Researcher: The target is an acyl carrier protein from an unclassified Streptomyces: MNDPGGFDPSALEVDEVKVNVYSAIHTVCDVRVELTESIRFEEDLQTDESVKRKVLREVGERLNISFNDSQEKDVRTVGDMVEAAKALQGR

The starting nanobody, numbered sequentially along its chain, is: QVQLQESGGGLVQPGGSLRLSCAASGSISNALFVGWYRQAPGKQREPVAISAIGQDPKYAEPVKGRFTISRDNAQNKVYLQMNSLKPEDTAVYYCWLRYGLGDPDSWGQGTQVTVSS

Predicted structure:
Amino acid sequence: MNDPGGFDPSALEVDEVKVNVYSAIHTVCDVRVELTESIRFEEDLQTDESVKRKVLREVGERLNISFNDSQEKDVRTVGDMVEAAKALQGR
Amino acid sequence: QVQLQESGGGLVQPGGSLRLSCAASGSISNALFVGWYRQAPGKQREPVAISAIGQDPKYAEPVKGRFTISRDNAQNKVYLQMNSLKPEDTAVYYCWLRYGLGDPDSWGQGTQVTVSS
Repeated sequence: MNDPGGFDPSALEVDEVKVNVYSAIHTVCDVRVELTESIRFEEDLQTDESVKRKVLREVGERLNISFNDSQEKDVRTVGDMVEAAKALQGR
Repeated sequence: QVQLQESGGGLVQPGGSLRLSCAASGSISNALFVGWYRQAPGKQREPVAISAIGQDPKYAEPVKGRFTISRDNAQNKVYLQMNSLKPEDTAVYYCWLRYGLGDPDSWGQGTQVTVSS
């Protein structure tokens, strides 16, 4: 019983941290714009701190990392979140 | 439940070009991955081109420089421009989409590309 669709995102060197951050945003938010690293959570996705915290929690679960309150406050853009996640993984 | 339908396949001489299209029944702008796979006779299905959200497109080594993936988010279409075609490119080409890492894959029915001298 083999997995007939066996897809591995890393097969073409896809950035795993970015993939999980962008996927978490799409899971938690109703994203109507193209996400880029310059996209701001409050101004461009029109999220409040509660929604941003849910995204951070989702990222943390996917990557097995934990953001603290200071890191949550410092994340303003999608790119900020990617960099914070990479720092917590030791990258 | 997005549905995907490929078109644009056919018979072409070596060195020729084809443009494959994939029409999606729903939005593709929020999809984590859209892309193209192919399966040649007697071979396993393999990735050809992947457009991962937030990243530049990625290509399998045999097609780099010859194939270009693009998309039209307004019309929910994905394209594969195939140039300098070789007999080795003969395969059924499948459009593929996955919304999130935990979501199921969506596949089209495939379109045959035959490159024959």

Modeller: All structures and binding effects here are computed estimates, untested by experiment.

Researcher: What happens with phenylalanine in place of the binder's Leu32 and Leu101, leucine in place of Phe33, and asparagine in place of Gly54?

Modeller: The modelled interaction gets weaker. Neither this variant, altered in all three binding loops (CDRs), nor the starting design docks reliably, so contacts cannot explain why. The start remains the parent, the best design so far.

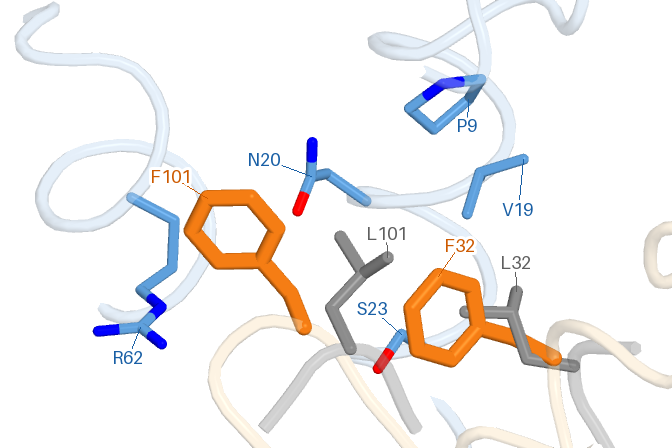
Phenylalanine in place of Leu101 and Leu32 near target Val19, Asn20 and Ser23, with old side chains gray, new ones orange and target residues blue. Only one of the repeated predictions is pictured each time, with dashes for its possible hydrogen bonds; the description keeps to bonds found in a majority of the models.

Researcher: And glycine in place of Ser29 in CDR1, with alanine in place of Ile53, asparagine in place of Gln55 and phenylalanine in place of Tyr59 in CDR2?

Modeller: This strengthens the modelled interaction and becomes the parent. A credible pose emerges: Ala53 rests against target Tyr22, while Asn55 meets target Val14 and Asp15, hydrogen bonding to the latter's backbone. Phe59 grazes target Leu12, and Gly29 makes no consistent contact. A smaller residue 53 may let CDR2 settle, but no substitution is isolated.

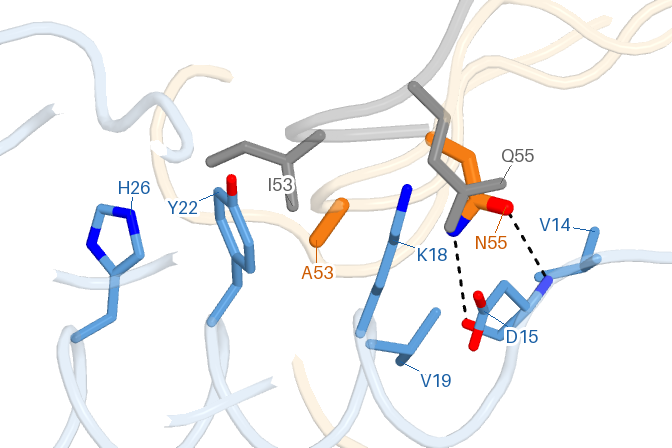
Asparagine in place of Gln55 and alanine in place of Ile53, near target Val14, Asp15 and Tyr22.

Researcher: What about tyrosine in place of Phe33 and serine in place of Gly54?

Modeller: The modelled interaction weakens, and the pose becomes uncertain. In the parent, Phe33 lies against target Val19, and Gly54 brushes target Lys18 and Tyr22. A hydroxyl may suit the nonpolar valine poorly, or serine may crowd CDR2.

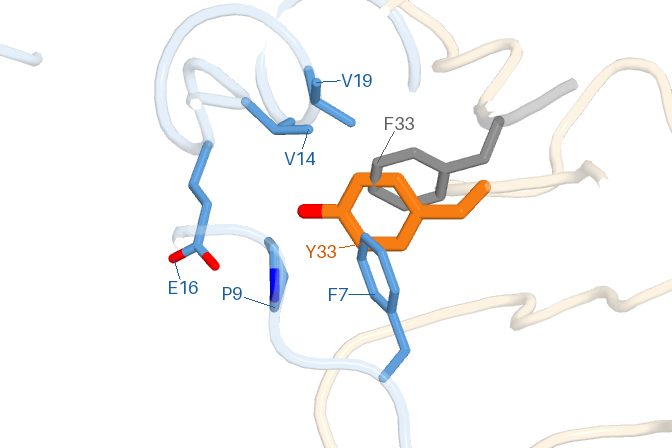
Tyrosine in place of Phe33, near target Phe7 and Val19.

Researcher: How about lysine in place of Gly29 and, in CDR3, aspartate in place of Gly100?

Modeller: The modelled interaction gets stronger, so both carry forward. Where glycine had no stable contact, Asp100 hydrogen bonds to target Ser23, and neighboring Leu101 now packs against target Val19 and Asn20. Position 29 still lacks a steady partner, which suggests, without proving, that CDR3 supplies the gain.

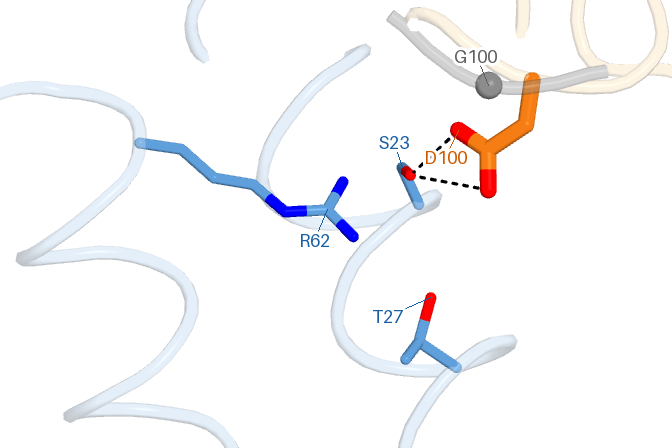
Aspartate in place of Gly100, near target Ser23, Thr27 and Arg62.

Researcher: And histidine in place of Leu32, leucine in place of Ala52, valine in place of Ala53 and tryptophan in place of Lys58?

Modeller: The modelled interaction is much weaker, with no dependable pose. The parent's Leu32 meets target Ser23, Ala52 target Val14, Ala53 target Tyr22, and Lys58 target Leu12 and Val14. Enlarging three CDR2 residues together may overfill this surface.

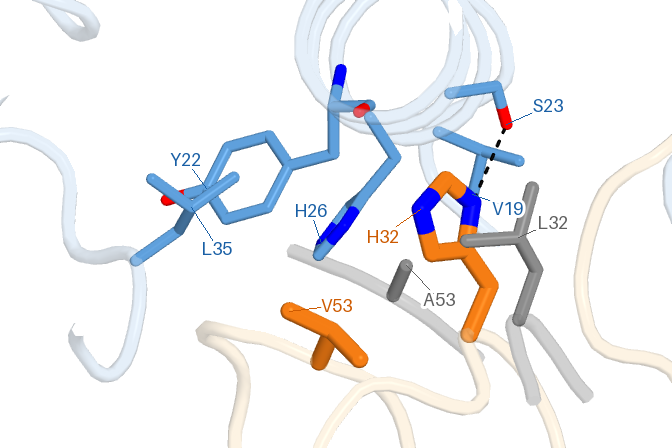
Histidine in place of Leu32 and valine in place of Ala53, near target Tyr22 and Ser23.

Researcher: What about lysine in place of Leu32, valine in place of Phe33, aspartate in place of Ile50 and leucine in place of Asp100?

Modeller: These greatly weaken the modelled interaction and leave docking unresolved. In the parent, Phe33 and CDR2's Ile50 together cover target Phe7, Leu12 and Val19, a hydrophobic patch where a smaller side chain or buried charge probably fits badly. Leucine's side chain also cannot hydrogen bond to target Ser23.

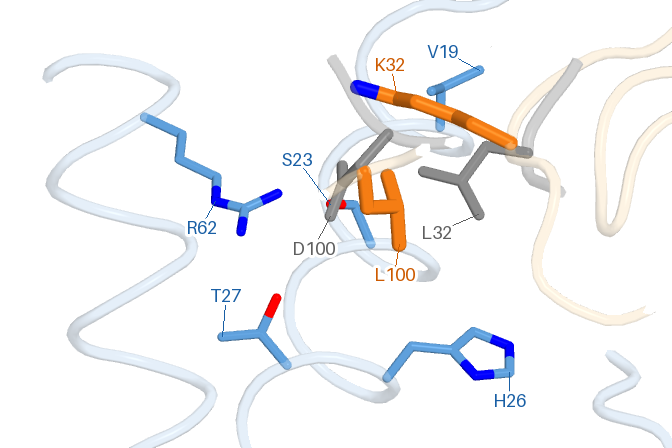
Lysine in place of Leu32 and leucine in place of Asp100, overlaid on the parent's pose near target Ser23 and His26.

Researcher: And aspartate in place of Gly54, with phenylalanine in place of Arg98?

Modeller: The modelled interaction weakens sharply, without a reliable pose. CDR3's Arg98 lies against target Phe7 in the parent, and a rigid ring may not reproduce that fit. Alternatively, CDR2 may need glycine's flexibility.

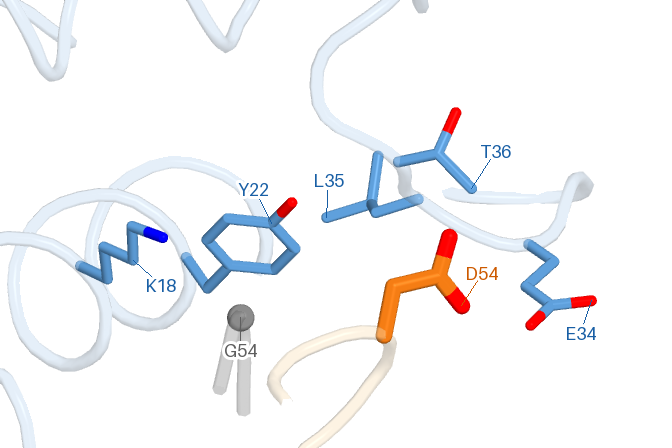
Aspartate in place of Gly54, overlaid on the parent's pose near target Lys18, Tyr22 and Glu34.

Researcher: What follows from aspartate in place of Asn55 and asparagine in place of Lys58?

Modeller: A weaker modelled interaction. Asp55 keeps the backbone hydrogen bond and gains a salt bridge to target Lys18, but sits near the negative charge of target Asp15, which may offset that attraction. Binder positions 52 and 58 also lose target Val14, and Leu101 loses target Asn20.

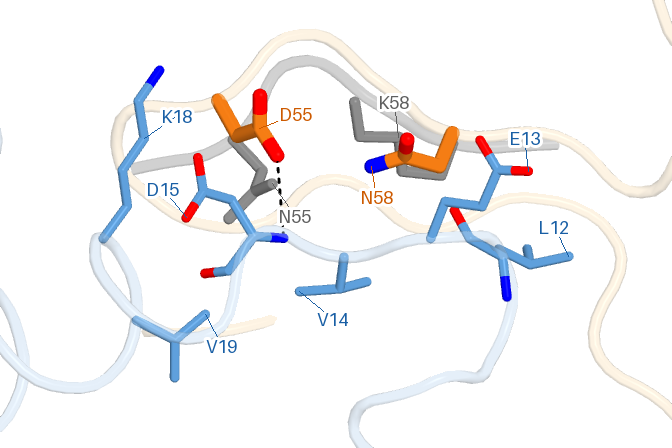
Aspartate in place of Asn55 and asparagine in place of Lys58, near target Leu12, Asp15 and Lys18.

Researcher: How about proline in place of Asn55 and glutamine in place of CDR3's Asp105?

Modeller: The modelled interaction gets much weaker. The binder shifts, and these positions lose their hydrogen bonds to the target backbone at Asp15 and Phe7. Pro55 only skims target Tyr22, and Gln105 target Gly5 and Gly6. A new bond from Arg98 to the target's Gly5 backbone apparently cannot compensate.

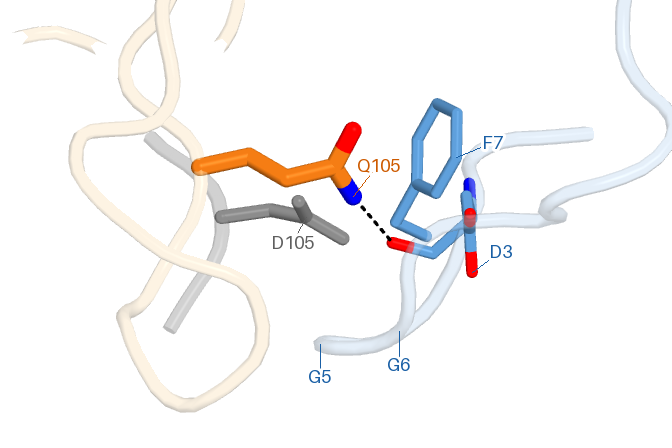
Glutamine in place of Asp105, near target Gly5, Gly6 and Phe7.

Researcher: And aspartate in place of both Asn30 and Asn55, tryptophan in place of Arg98 and glutamine in place of Leu101?

Modeller: This variant's modelled interaction is far weaker, and its placement unclear. Asp55 may again repel target Asp15, while the CDR3 substitutions could disturb packing against target Phe7, Val19 and Asn20. Their effects cannot be separated.

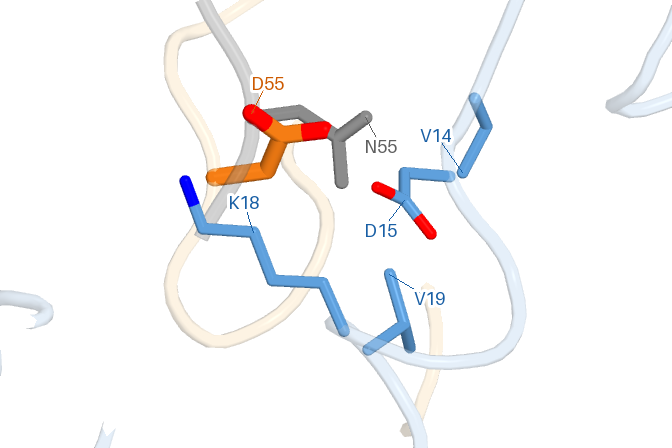
Aspartate in place of Asn55, near target Asp15 and Lys18.

Researcher: What about alanine in place of Gly54 and serine in place of Asp100?

Modeller: Although both side chains are small, the modelled interaction weakens greatly, and no pose is convincing. Serine may be too short to reach target Ser23 as aspartate does, or alanine may restrict the CDR2 backbone.

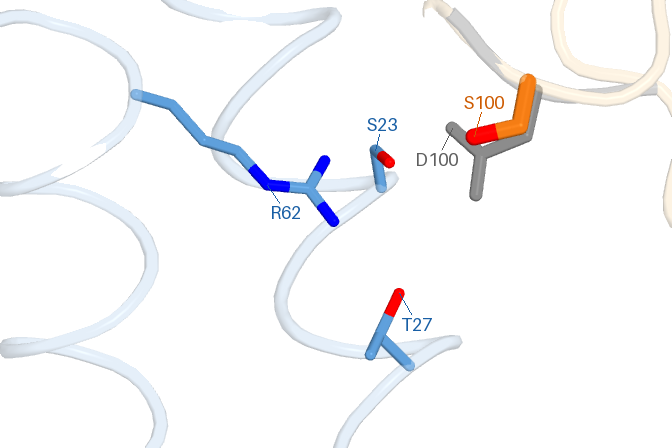
Serine in place of Asp100, overlaid on the parent's pose near target Ser23.

Researcher: And leucine in place of Ile50, with lysine in place of Gly54?

Modeller: The modelled interaction gets weaker. Leu50 adds target Val14 to its contacts, and Lys54 forms a salt bridge with target Glu34. However, Asn55 releases target Asp15 and Arg98 leaves target Phe7, losses that seem to outweigh the gains.

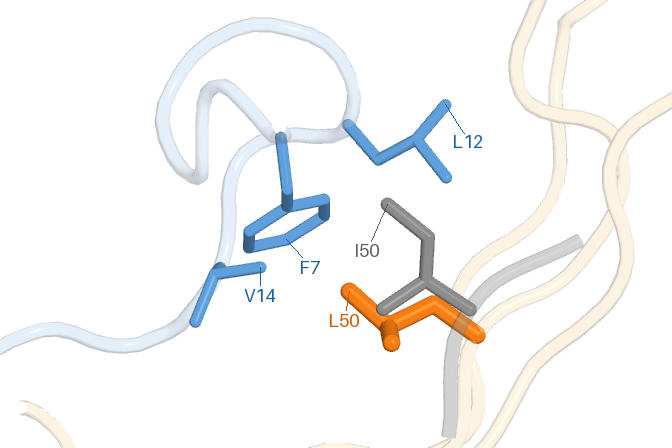
Leucine in place of Ile50, near target Phe7, Leu12 and Val14.

Researcher: What happens with isoleucine in place of Pro57 and asparagine in place of Lys58?

Modeller: The modelled interaction gets stronger, making this the parent. Ile57, like the proline, has no steady contact, and Asn58 keeps target Leu12 but loses Val14. The pose moves: Lys29 reaches target Glu34, and Asn30 hydrogen bonds to the target backbone at Val33 and Leu35, while Asn55 loses target Asp15 and Leu101 loses target Asn20. Since Asn58 also appears in a weaker variant, the gain may depend on reshaping CDR2 so that CDR1 engages.

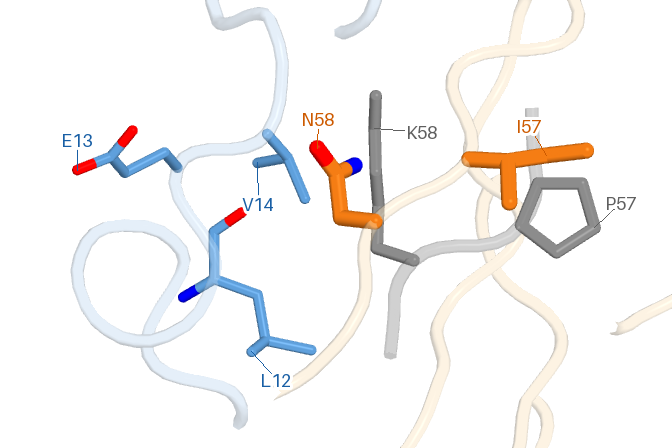
Asparagine in place of Lys58 and isoleucine in place of Pro57, near target Leu12 and Val14.

Researcher: And threonine in place of Asn30, with glutamate in place of Asp100?

Modeller: That makes the modelled interaction far weaker. Glu100 still bonds to target Ser23. Thr30 keeps touching target His26 but loses both backbone bonds, and Lys29 leaves target Glu34, so the missing amide at position 30 is the likelier cause.

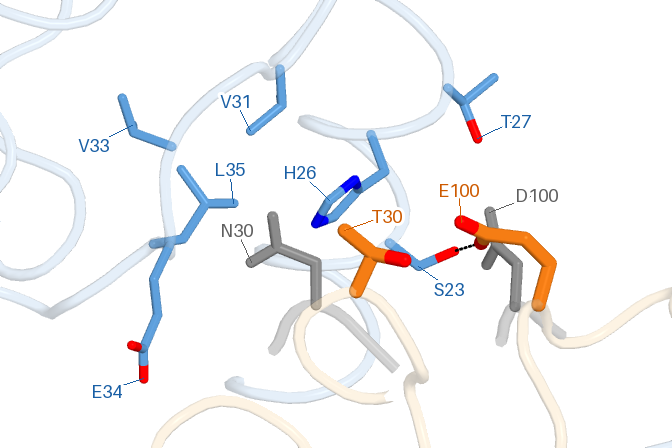
Threonine in place of Asn30 and glutamate in place of Asp100, near target Ser23, His26, Val33 and Leu35.

Researcher: How about lysine in place of both Asp56 and Asp105?

Modeller: The modelled interaction weakens greatly, and docking becomes unreliable. The parent's Asp105 sits near like-charged target Asp3, so reversal might seem helpful. But Asp56 in CDR2 hydrogen bonds to the target's Asp15 backbone, and losing that acceptor may cost more.

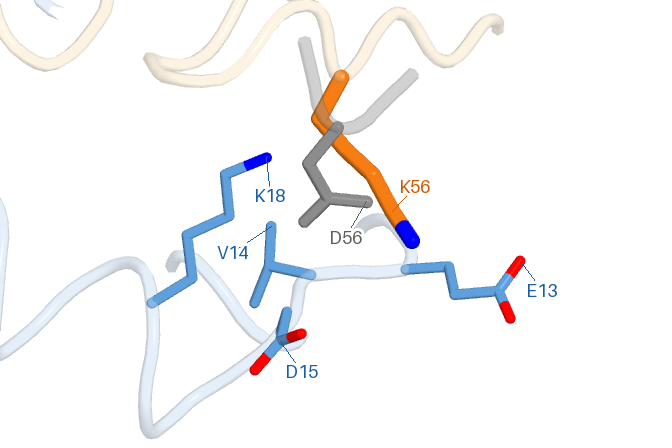
Lysine in place of Asp56, near target Asp15 and Lys18.

Researcher: And serine in place of both Lys29 and Asp100?

Modeller: A much weaker modelled interaction results, with no trustworthy pose. The short serines may sacrifice Lys29's packing against target Glu34 and Asp100's bond to target Ser23. Both variants carrying Ser100 fare badly, though neither isolates it.

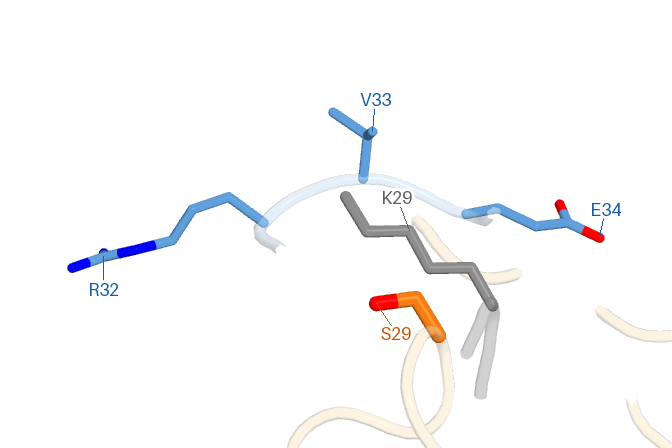
Serine in place of Lys29, near target Arg32, Val33 and Glu34.

Researcher: Which design is best overall?

Modeller: The last parent, whose modelled interaction is far stronger than the start's, with a confidently predicted interface. It carries Lys29, Ala53, Asn55, Ile57, Asn58, Phe59 and Asp100: QVQLQESGGGLVQPGGSLRLSCAASGSIKNALFVGWYRQAPGKQREPVAISAAGNDINFAEPVKGRFTISRDNAQNKVYLQMNSLKPEDTAVYYCWLRYDLGDPDSWGQGTQVTVSS

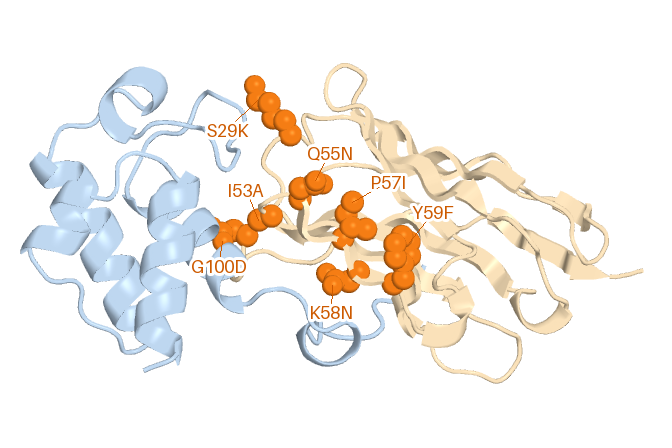
The final complex, with the target pale blue, the binder pale orange and side chains that differ from the start as orange spheres.

Researcher: What does this target want from a binder?

Modeller: The predictions favor nonpolar packing over target Phe7, Leu12, Val14, Val19 and Tyr22, supplied by the binder's aromatic Phe33, aliphatic Leu32, Ile50 and Leu101, and small Ala52 and Ala53, with the long Arg98 also against Phe7. Around this patch they favor hydrogen bonds: an amide at binder position 30 for the target's Val33 and Leu35 backbone, and carboxylates at 56 and 100 for its Asp15 backbone and Ser23.

They also favor keeping Gly54, whose backbone bonds to target Lys18 in the best design; every variant replacing it is predicted to bind more weakly. They disfavor bulk at 52 and 53, charge at 50, acid at 55 and serine at 100. These substitutions all come with others, so each individual preference remains an inference.